# Minibinder variants against a phosphotransferase IIA subunit

The target is the lactose/cellobiose-specific IIA subunit of a bacterial phosphotransferase system (PTS).

Target sequence: MDIEMIVMKLVVCGGNARSSAIEALRSAKNGDFKHADERMEDAEKTIQEAHEVQTEMIQNELNGEKVEVGLLMVHAQDHLMNAMTVMDLCKEMIDILKKNNSR

Starting minibinder sequence: SPRARTSRNMLQLGRRVARRNPRKVAIFLGVAEPGDELTDDEFERRVDAALDEAEQNPDLLAFF

Co-folded model of the target and the binder:
């Protein structure tokens, strides 16, 4: 198992998901809720890719391939958690903007 | 800034990993597709170009 490869995948997933969520919010601010939904869907697909990597790591560990947690993996998890938090906030903000736009 | 130094270190990790698995890193970065029929050198050049761009652009660097 290439831990550095996994770290890079997780970091990239986190950055891409965060970027897509912010772009979704920007689209909603401009009134383009179709693009906002598409960008949020992109963010969710990217997070799903990260979950699939984590699932594979867990299966390998259950099969006896020990994975040591170092600062690189902690950094990658920080990126993923930040992205998920940003996605949650952007979803709520987009909902607020949609509600205001329907007046 | 300390955040920018950490992000630059992650770019160097990316370059190191790409030397071992350039196809996978290129796909991760979105500069290649799983079905692309490129040589390892071509995948690596795409990765390096993407990481060079990220290193020069503070907004992209923040992704790492």
């Amino acid at each position: 198992m290439d831990i550095e490869m996994i770290v890079m995948k997780l970091v990239v997933c986190g950055g891409n998901a965060r970027s897509s969520a912010i772009e979704a919010l920007r689209s909603a601010k401009n009134g383009d809720f179709k693009h906002a939904d598409e960008r949020m869907e992109d963010a969710e697909k990217t997070i799903q890719e990260a979950h699939e990597v984590q699932t594979e790591m867990i299966q390998n560990e259950l099969n006896g391939e020990k994975v040591e947690v170092g600062l690189l993996m902690v950094h990658a998890q920080d990126h993923l958690m930040n992205a998920m938090t940003v996605m949650d906030l952007c979803k709520e903000m987009i909902d607020i903007l949609k509600k205001n736009n329907s007046r | 800034s300390p955040r920018a130094r950490t992000s630059r270190n992650m770019l160097q990790l990316g370059r190191r990993v790409a030397r071992r698995n350039p196809r996978k890193v290129a796909i991760f970065l979105g500069v290649a597709e799983p079905g692309d029929e490129l040589t390892d050198d071509e995948f690596e050049r795409r990765v390096d170009a993407a990481l060079d761009e990220a290193e020069q652009n503070p907004d992209l660097l923040a992704f790492f």

Every structure and binding effect described here is computed, not measured.

## Helix 1 and the target's E4

The binder's R16, in helix 1, forms a salt bridge with the target's E4. Before I order R16H, is it predicted to hurt binding?

Yes, predicted binding suffers. The mutant cannot be placed on the target reliably, so its contacts are unknown. Histidine is shorter and mostly uncharged, and probably cannot replace the salt bridge. The starting design remains the template, the best design so far and the one on which the next swap is made.

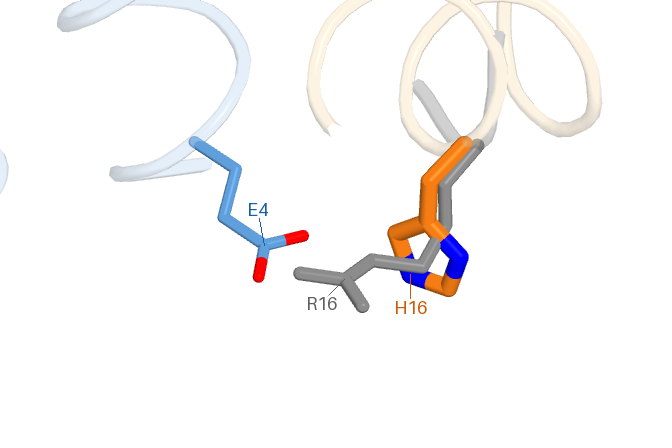
R16H laid onto the earlier design's pose, with the old side chain in gray, the new one in orange and the target's E4 in blue. Only one of the repeated predictions is pictured each time, with dashes for its possible hydrogen bonds; the text goes by what most predictions agree on, which may be fewer bonds.

R16P replaces the same partner of the target's E4 with proline. Is it predicted to be affinity-enhancing, affinity-reducing or neutral?

Affinity-reducing, by prediction, and again no trustworthy pose emerges. Both swaps give up arginine's positive charge, a likely shared cause, and proline may also distort the helix.

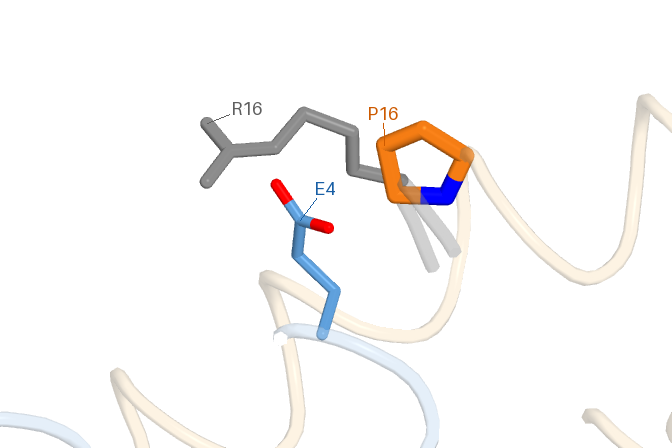
R16P, shown with the target's E4.

## Around the target's M5, V12 and H75

In helix 2, the binder's F28 rests against the target's M5 and K9. Does F28L weaken the modelled interaction?

No, the modelled interaction tightens, and this mutant becomes the template. L28 keeps the target's K9 and trades M5 for M8 and V12. Elsewhere, the binder's M10 reaches the target's V11, and its F63 gains the target's V12 while leaving S19. The smaller, branched leucine may fit this hydrophobic patch better than a flat ring does.

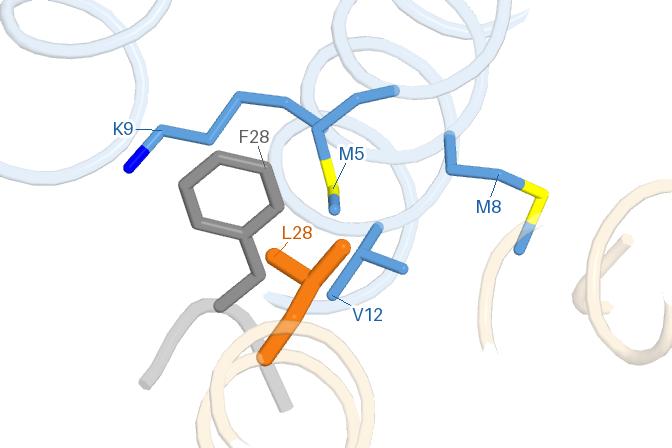
F28L, shown with the target's M5, M8, K9 and V12.

The binder's M10, in helix 1, lies against the target's V11 and H75. Would you expect M10S to destabilise the complex?

Yes, the complex is predicted to be less stable, so M10 stays. Serine hydrogen-bonds to the target's H75 but loses V11, which the binder's F64 now touches. A small polar group seems a poor exchange for methionine's long nonpolar chain.

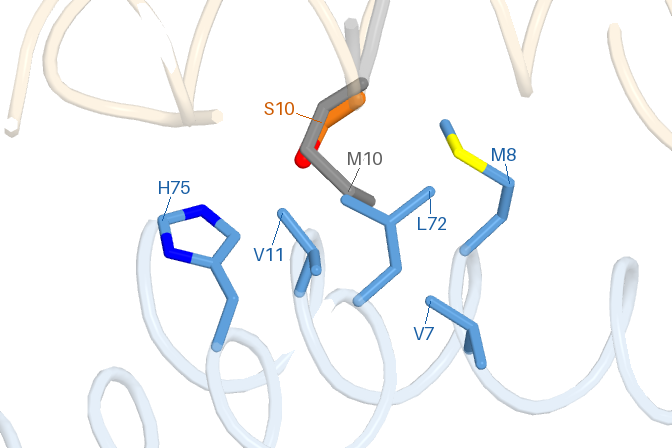
M10S, shown with the target's V7, M8, V11, L72 and H75.

The binder ends in a loop at F64, which touches the target's M8 and hydrogen-bonds through its backbone to the target's H75 and H79. Say we make F64N: gain, loss or no real change in predicted binding?

A predicted loss, and the swap is dropped. N64 has no lasting contact with the target. The binder's F63 shifts from the target's G15 to M8, and its L13 loses the target's L72. The ring probably anchors the chain end, holding the backbone where it can form those hydrogen bonds.

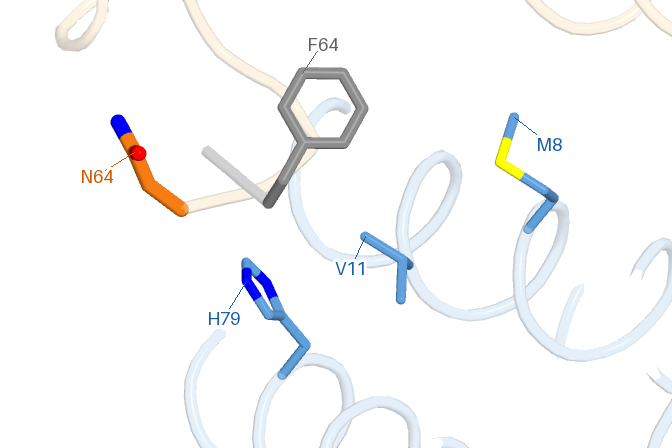
F64N, shown with the target's M8, V11 and H79.

The binder's L29, in helix 2, only grazes the target's V12. Is the L29A mutant predicted to bind more tightly than the template?

No, it is predicted to bind less tightly, so leucine stays. Alanine makes no consistent contact, and the binder's T6, M10 and L13 lose the target's H75, V11 and V7, respectively. Leucine's bulk may help seat the binder, even though it touches so little of the target.

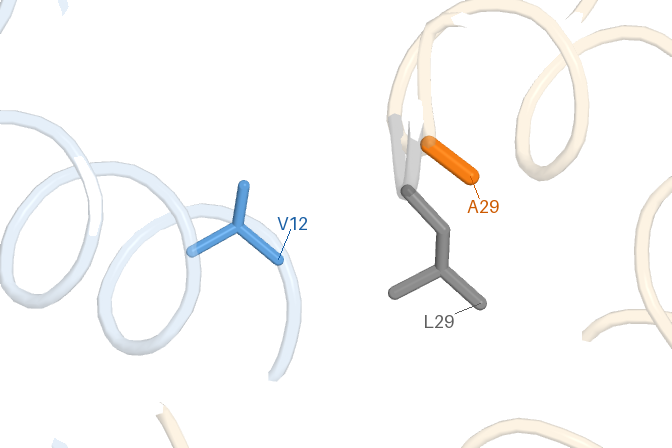
L29A, shown with the target's V12.

Also in helix 2, the binder's V25 sits against the target's M5. If V25M goes on the order sheet, should I expect it to hurt binding?

No, it is predicted to help, and it joins the template. M25 touches both M5 and M8 of the target, probably because it is longer and more flexible. That apparently outweighs the contacts lost between the binder's T6, M10 and K24 and the target's H75, V11 and M5, respectively.

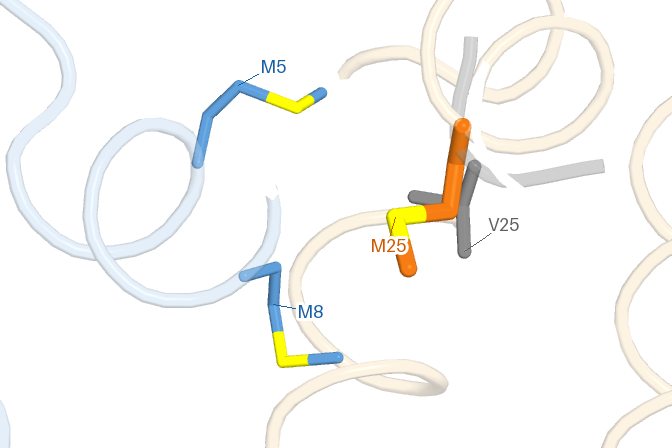
V25M, shown with the target's M5 and M8.

## The ends of the site, at the target's S19 and D2

In helix 4, the binder's F63 now lies against the target's G15, R18 and S19. Would you class F63N as enhancing, reducing or neutral for predicted affinity?

It enhances predicted affinity and is carried forward. N63 stays against the target's G15 and hydrogen-bonds to S19, while the binder's K24 and L29 settle against the target's M5 and V12, respectively. A compact amide plausibly suits this more polar end of the site.

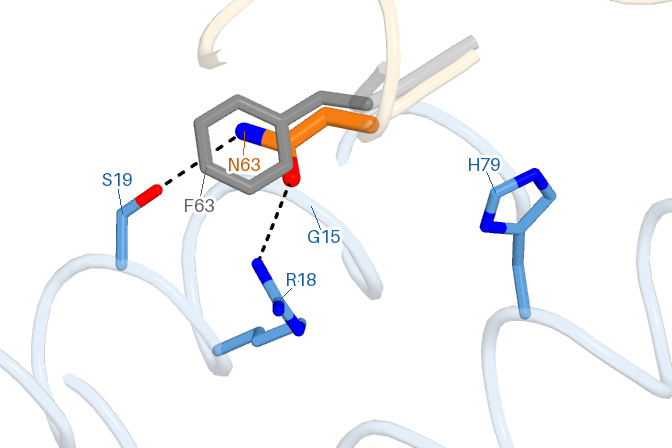
F63N, shown with the target's G15, R18, S19 and H79.

The binder's N21, in the loop between helices 1 and 2, touches the target's M5. Does N21H weaken the computed interaction?

No, the computed interaction strengthens, and the template takes on H21. Histidine keeps the target's M5 and also leans on its D2, forming a hydrogen bond there. The binder's V17 gains the target's M8. The ring probably helps by offering a packing surface and a polar group together.

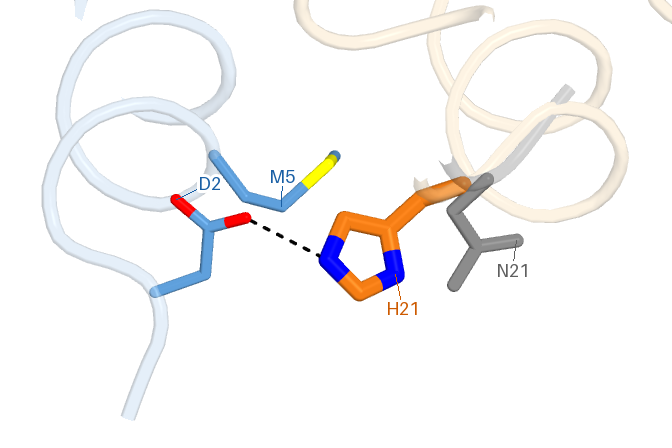
N21H, shown with the target's D2 and M5.

In this template, the binder's N63 touches the target's G15 and hydrogen-bonds to both the G15 backbone and S19. Would you expect N63F to destabilise the complex?

Yes, predicted stability falls, and N63 is kept. Phenylalanine covers the target's G15, R18 and S19 but makes neither hydrogen bond, and the binder's F64 loses the target's V12. This agrees with the earlier comparison and suggests that polar bonds matter more than bulk here.

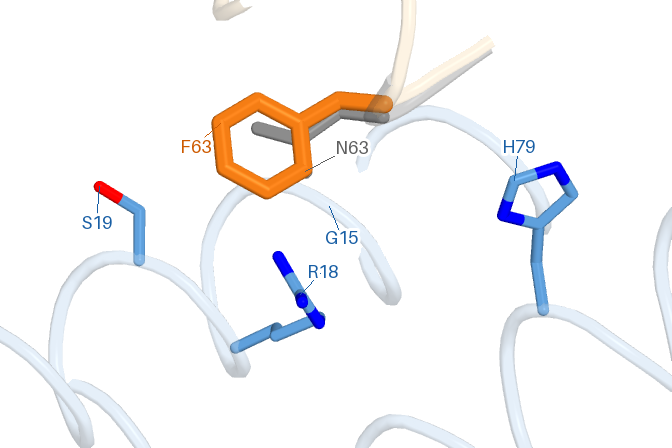
N63F, shown with the target's G15, R18, S19 and H79.

## Helices 2 and 3

The binder's L29 now rests on the target's V12. Say we engineer L29P into helix 2: is the prediction a gain, a loss or no real change in binding?

A large predicted loss, so the template stands. P29 touches the target's N16 instead. The binder's L28 loses the target's M8 and K9, and its F64 loses the target's V12. New contacts from the binder's I27 to the target's K9, and from its N63 to the target's R18, do not compensate. Proline probably distorts helix 2 as well as removing bulk.

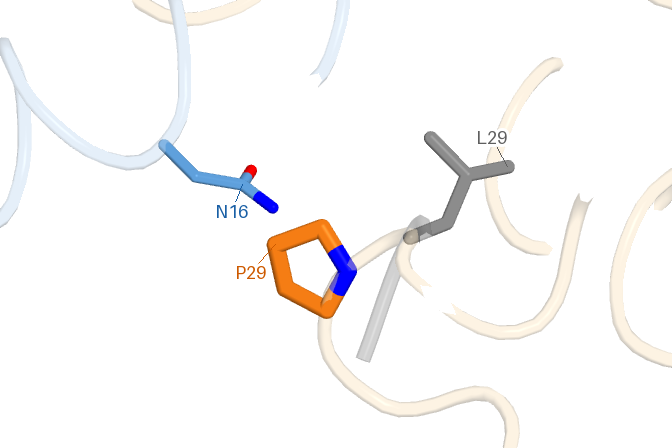
L29P, with the old binder laid onto the new pose and the target's N16 drawn.

L29F puts a ring in place of that same leucine beside the target's V12. Is this mutant predicted to bind more tightly than the template?

No, about as tightly in the model, and L29 stays. F29 touches the target's M8 as well as V12, with no clear benefit. Taken with alanine and proline, this suggests that the position needs a sizeable hydrophobic residue that fits a helix, with some freedom of shape.

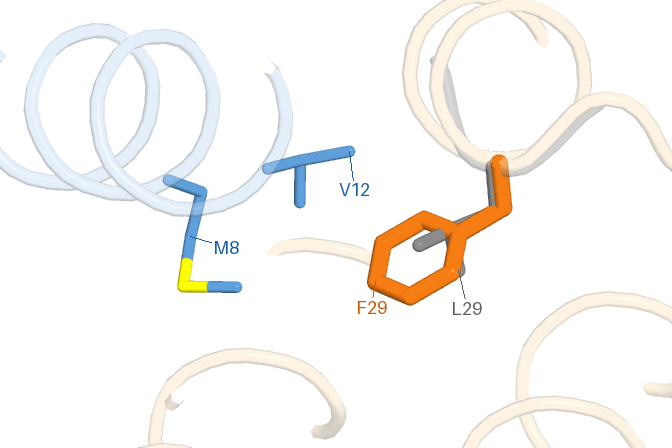
L29F, shown with the target's M8 and V12.

The binder's R45, in helix 3, has no persistent contact with the target. Before I order R45E, is it expected to hurt binding?

No, the predicted effect is essentially neutral, and the swap is not kept. E45 does not engage the target either, which probably explains why reversing the charge matters so little.

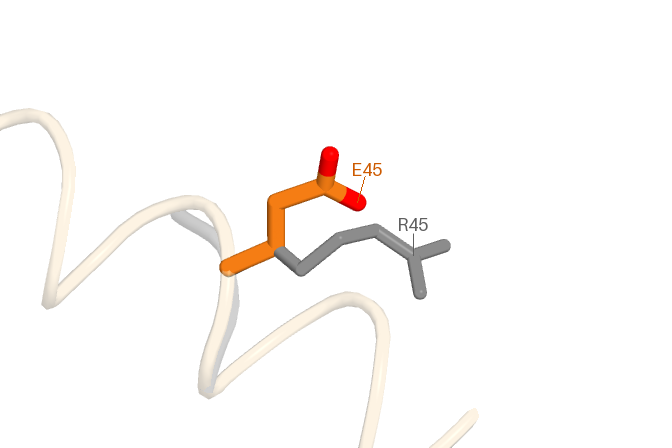
R45E, with no target residue near enough to be drawn.

## Helix 4 beside the target's G15

The binder's N63 hydrogen-bonds to the target's S19 and G15 backbone. Does N63E raise predicted affinity, lower it or leave it alone?

It lowers predicted affinity, so asparagine remains. E63 touches both target residues and still bonds to S19, but the bond to the G15 backbone is gone. A likely reason is that asparagine can donate a hydrogen bond to a backbone carbonyl, which neither a charged glutamate nor a phenylalanine side chain can do.

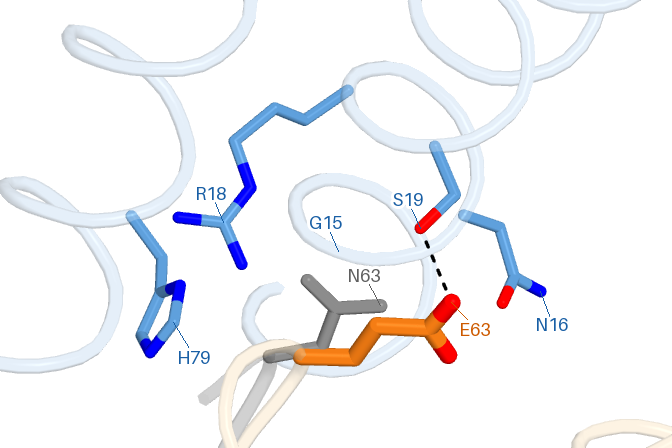
N63E, shown with the target's G15, N16, R18, S19 and H79.

## Helix 1 over the target's E4 and M8

The binder's L13 nestles against the target's E4, M8 and L72. Does L13E weaken the modelled interaction?

Yes, the modelled interaction weakens greatly, and L13 is retained. E13 still touches the target's L72 but brings a negative charge close to its E4. The binder's R16 loses its salt bridge to that glutamate, and its F64 loses the target's M8 and V12, although its M10 and R20 gain some packing. Charge repulsion and lost hydrophobic contact probably act together.

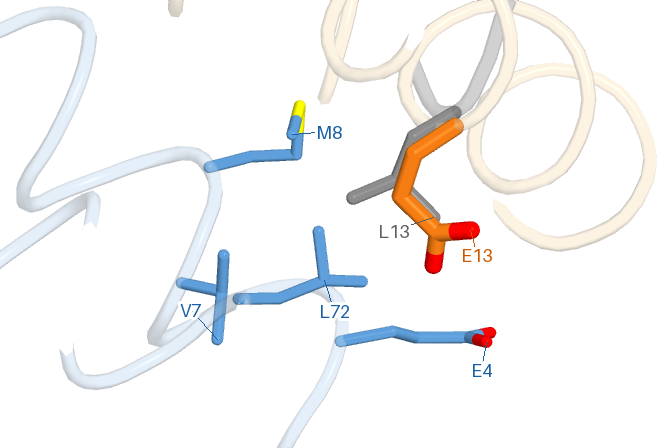
L13E, shown with the target's E4, V7, M8 and L72.

One turn along, the binder's V17 contacts the target's E4, M5 and M8. Would you expect V17N to destabilise the complex?

Yes, the complex is predicted to be far less stable, so V17 stays. N17 keeps the target's E4 and M5 and hydrogen-bonds to the E4 backbone, but loses M8. The binder's K24 also leaves the target's M5. The new bond probably cannot repay the cost of burying an amide beside methionines.

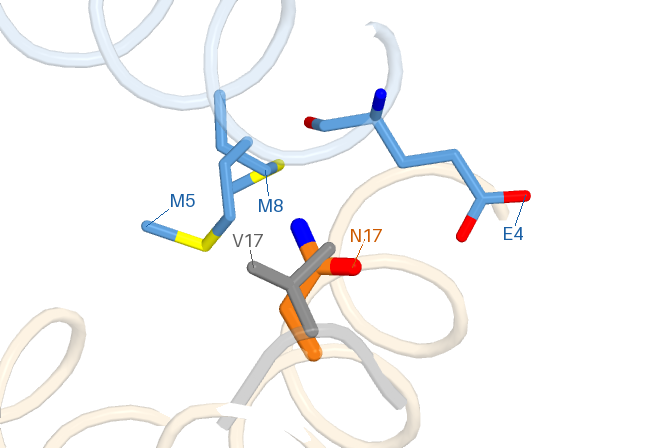
V17N, shown with the target's E4, M5 and M8.

## The whole interface

The best design of the series is F28L+V25M+F63N+N21H. It is predicted to bind far better than the start, and its interface is modelled with confidence.

Final sequence: SPRARTSRNMLQLGRRVARRHPRKMAILLGVAEPGDELTDDEFERRVDAALDEAEQNPDLLANF

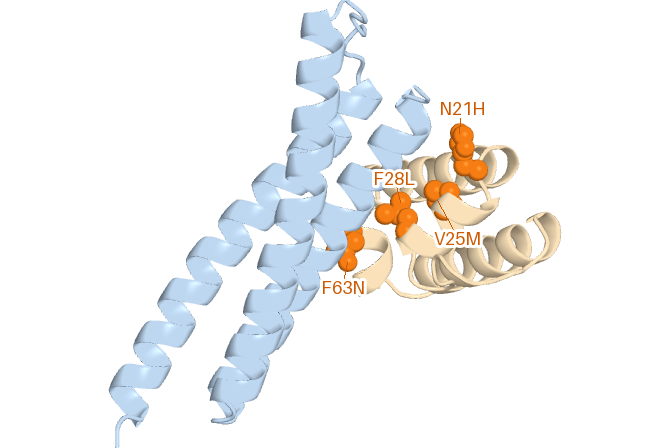
The final complex, with the target in pale blue, the binder in pale orange and the side chains that differ from the start as orange spheres.

The predictions favor a hydrophobic centre over the target's M5, M8 and V12. On the binder, that means leucine at 13 and 28, valine at 17, methionine at 25, and leucine or phenylalanine at 29. The binder's M10 and F64 extend this surface toward the target's H75 and H79.

At the ends of the site, they favor well-matched polar groups: the binder's R16 and R20 against the target's acidic D2 and E4 patch, its H21 against the target's D2 and M5, and its N63 against the target's G15 and S19.

They disfavor small or polar replacements in the hydrophobic centre, loss of arginine at binder position 16, and phenylalanine or glutamate at 63. The largest predicted penalties come from glutamate at 13, asparagine at 17 and proline at 29.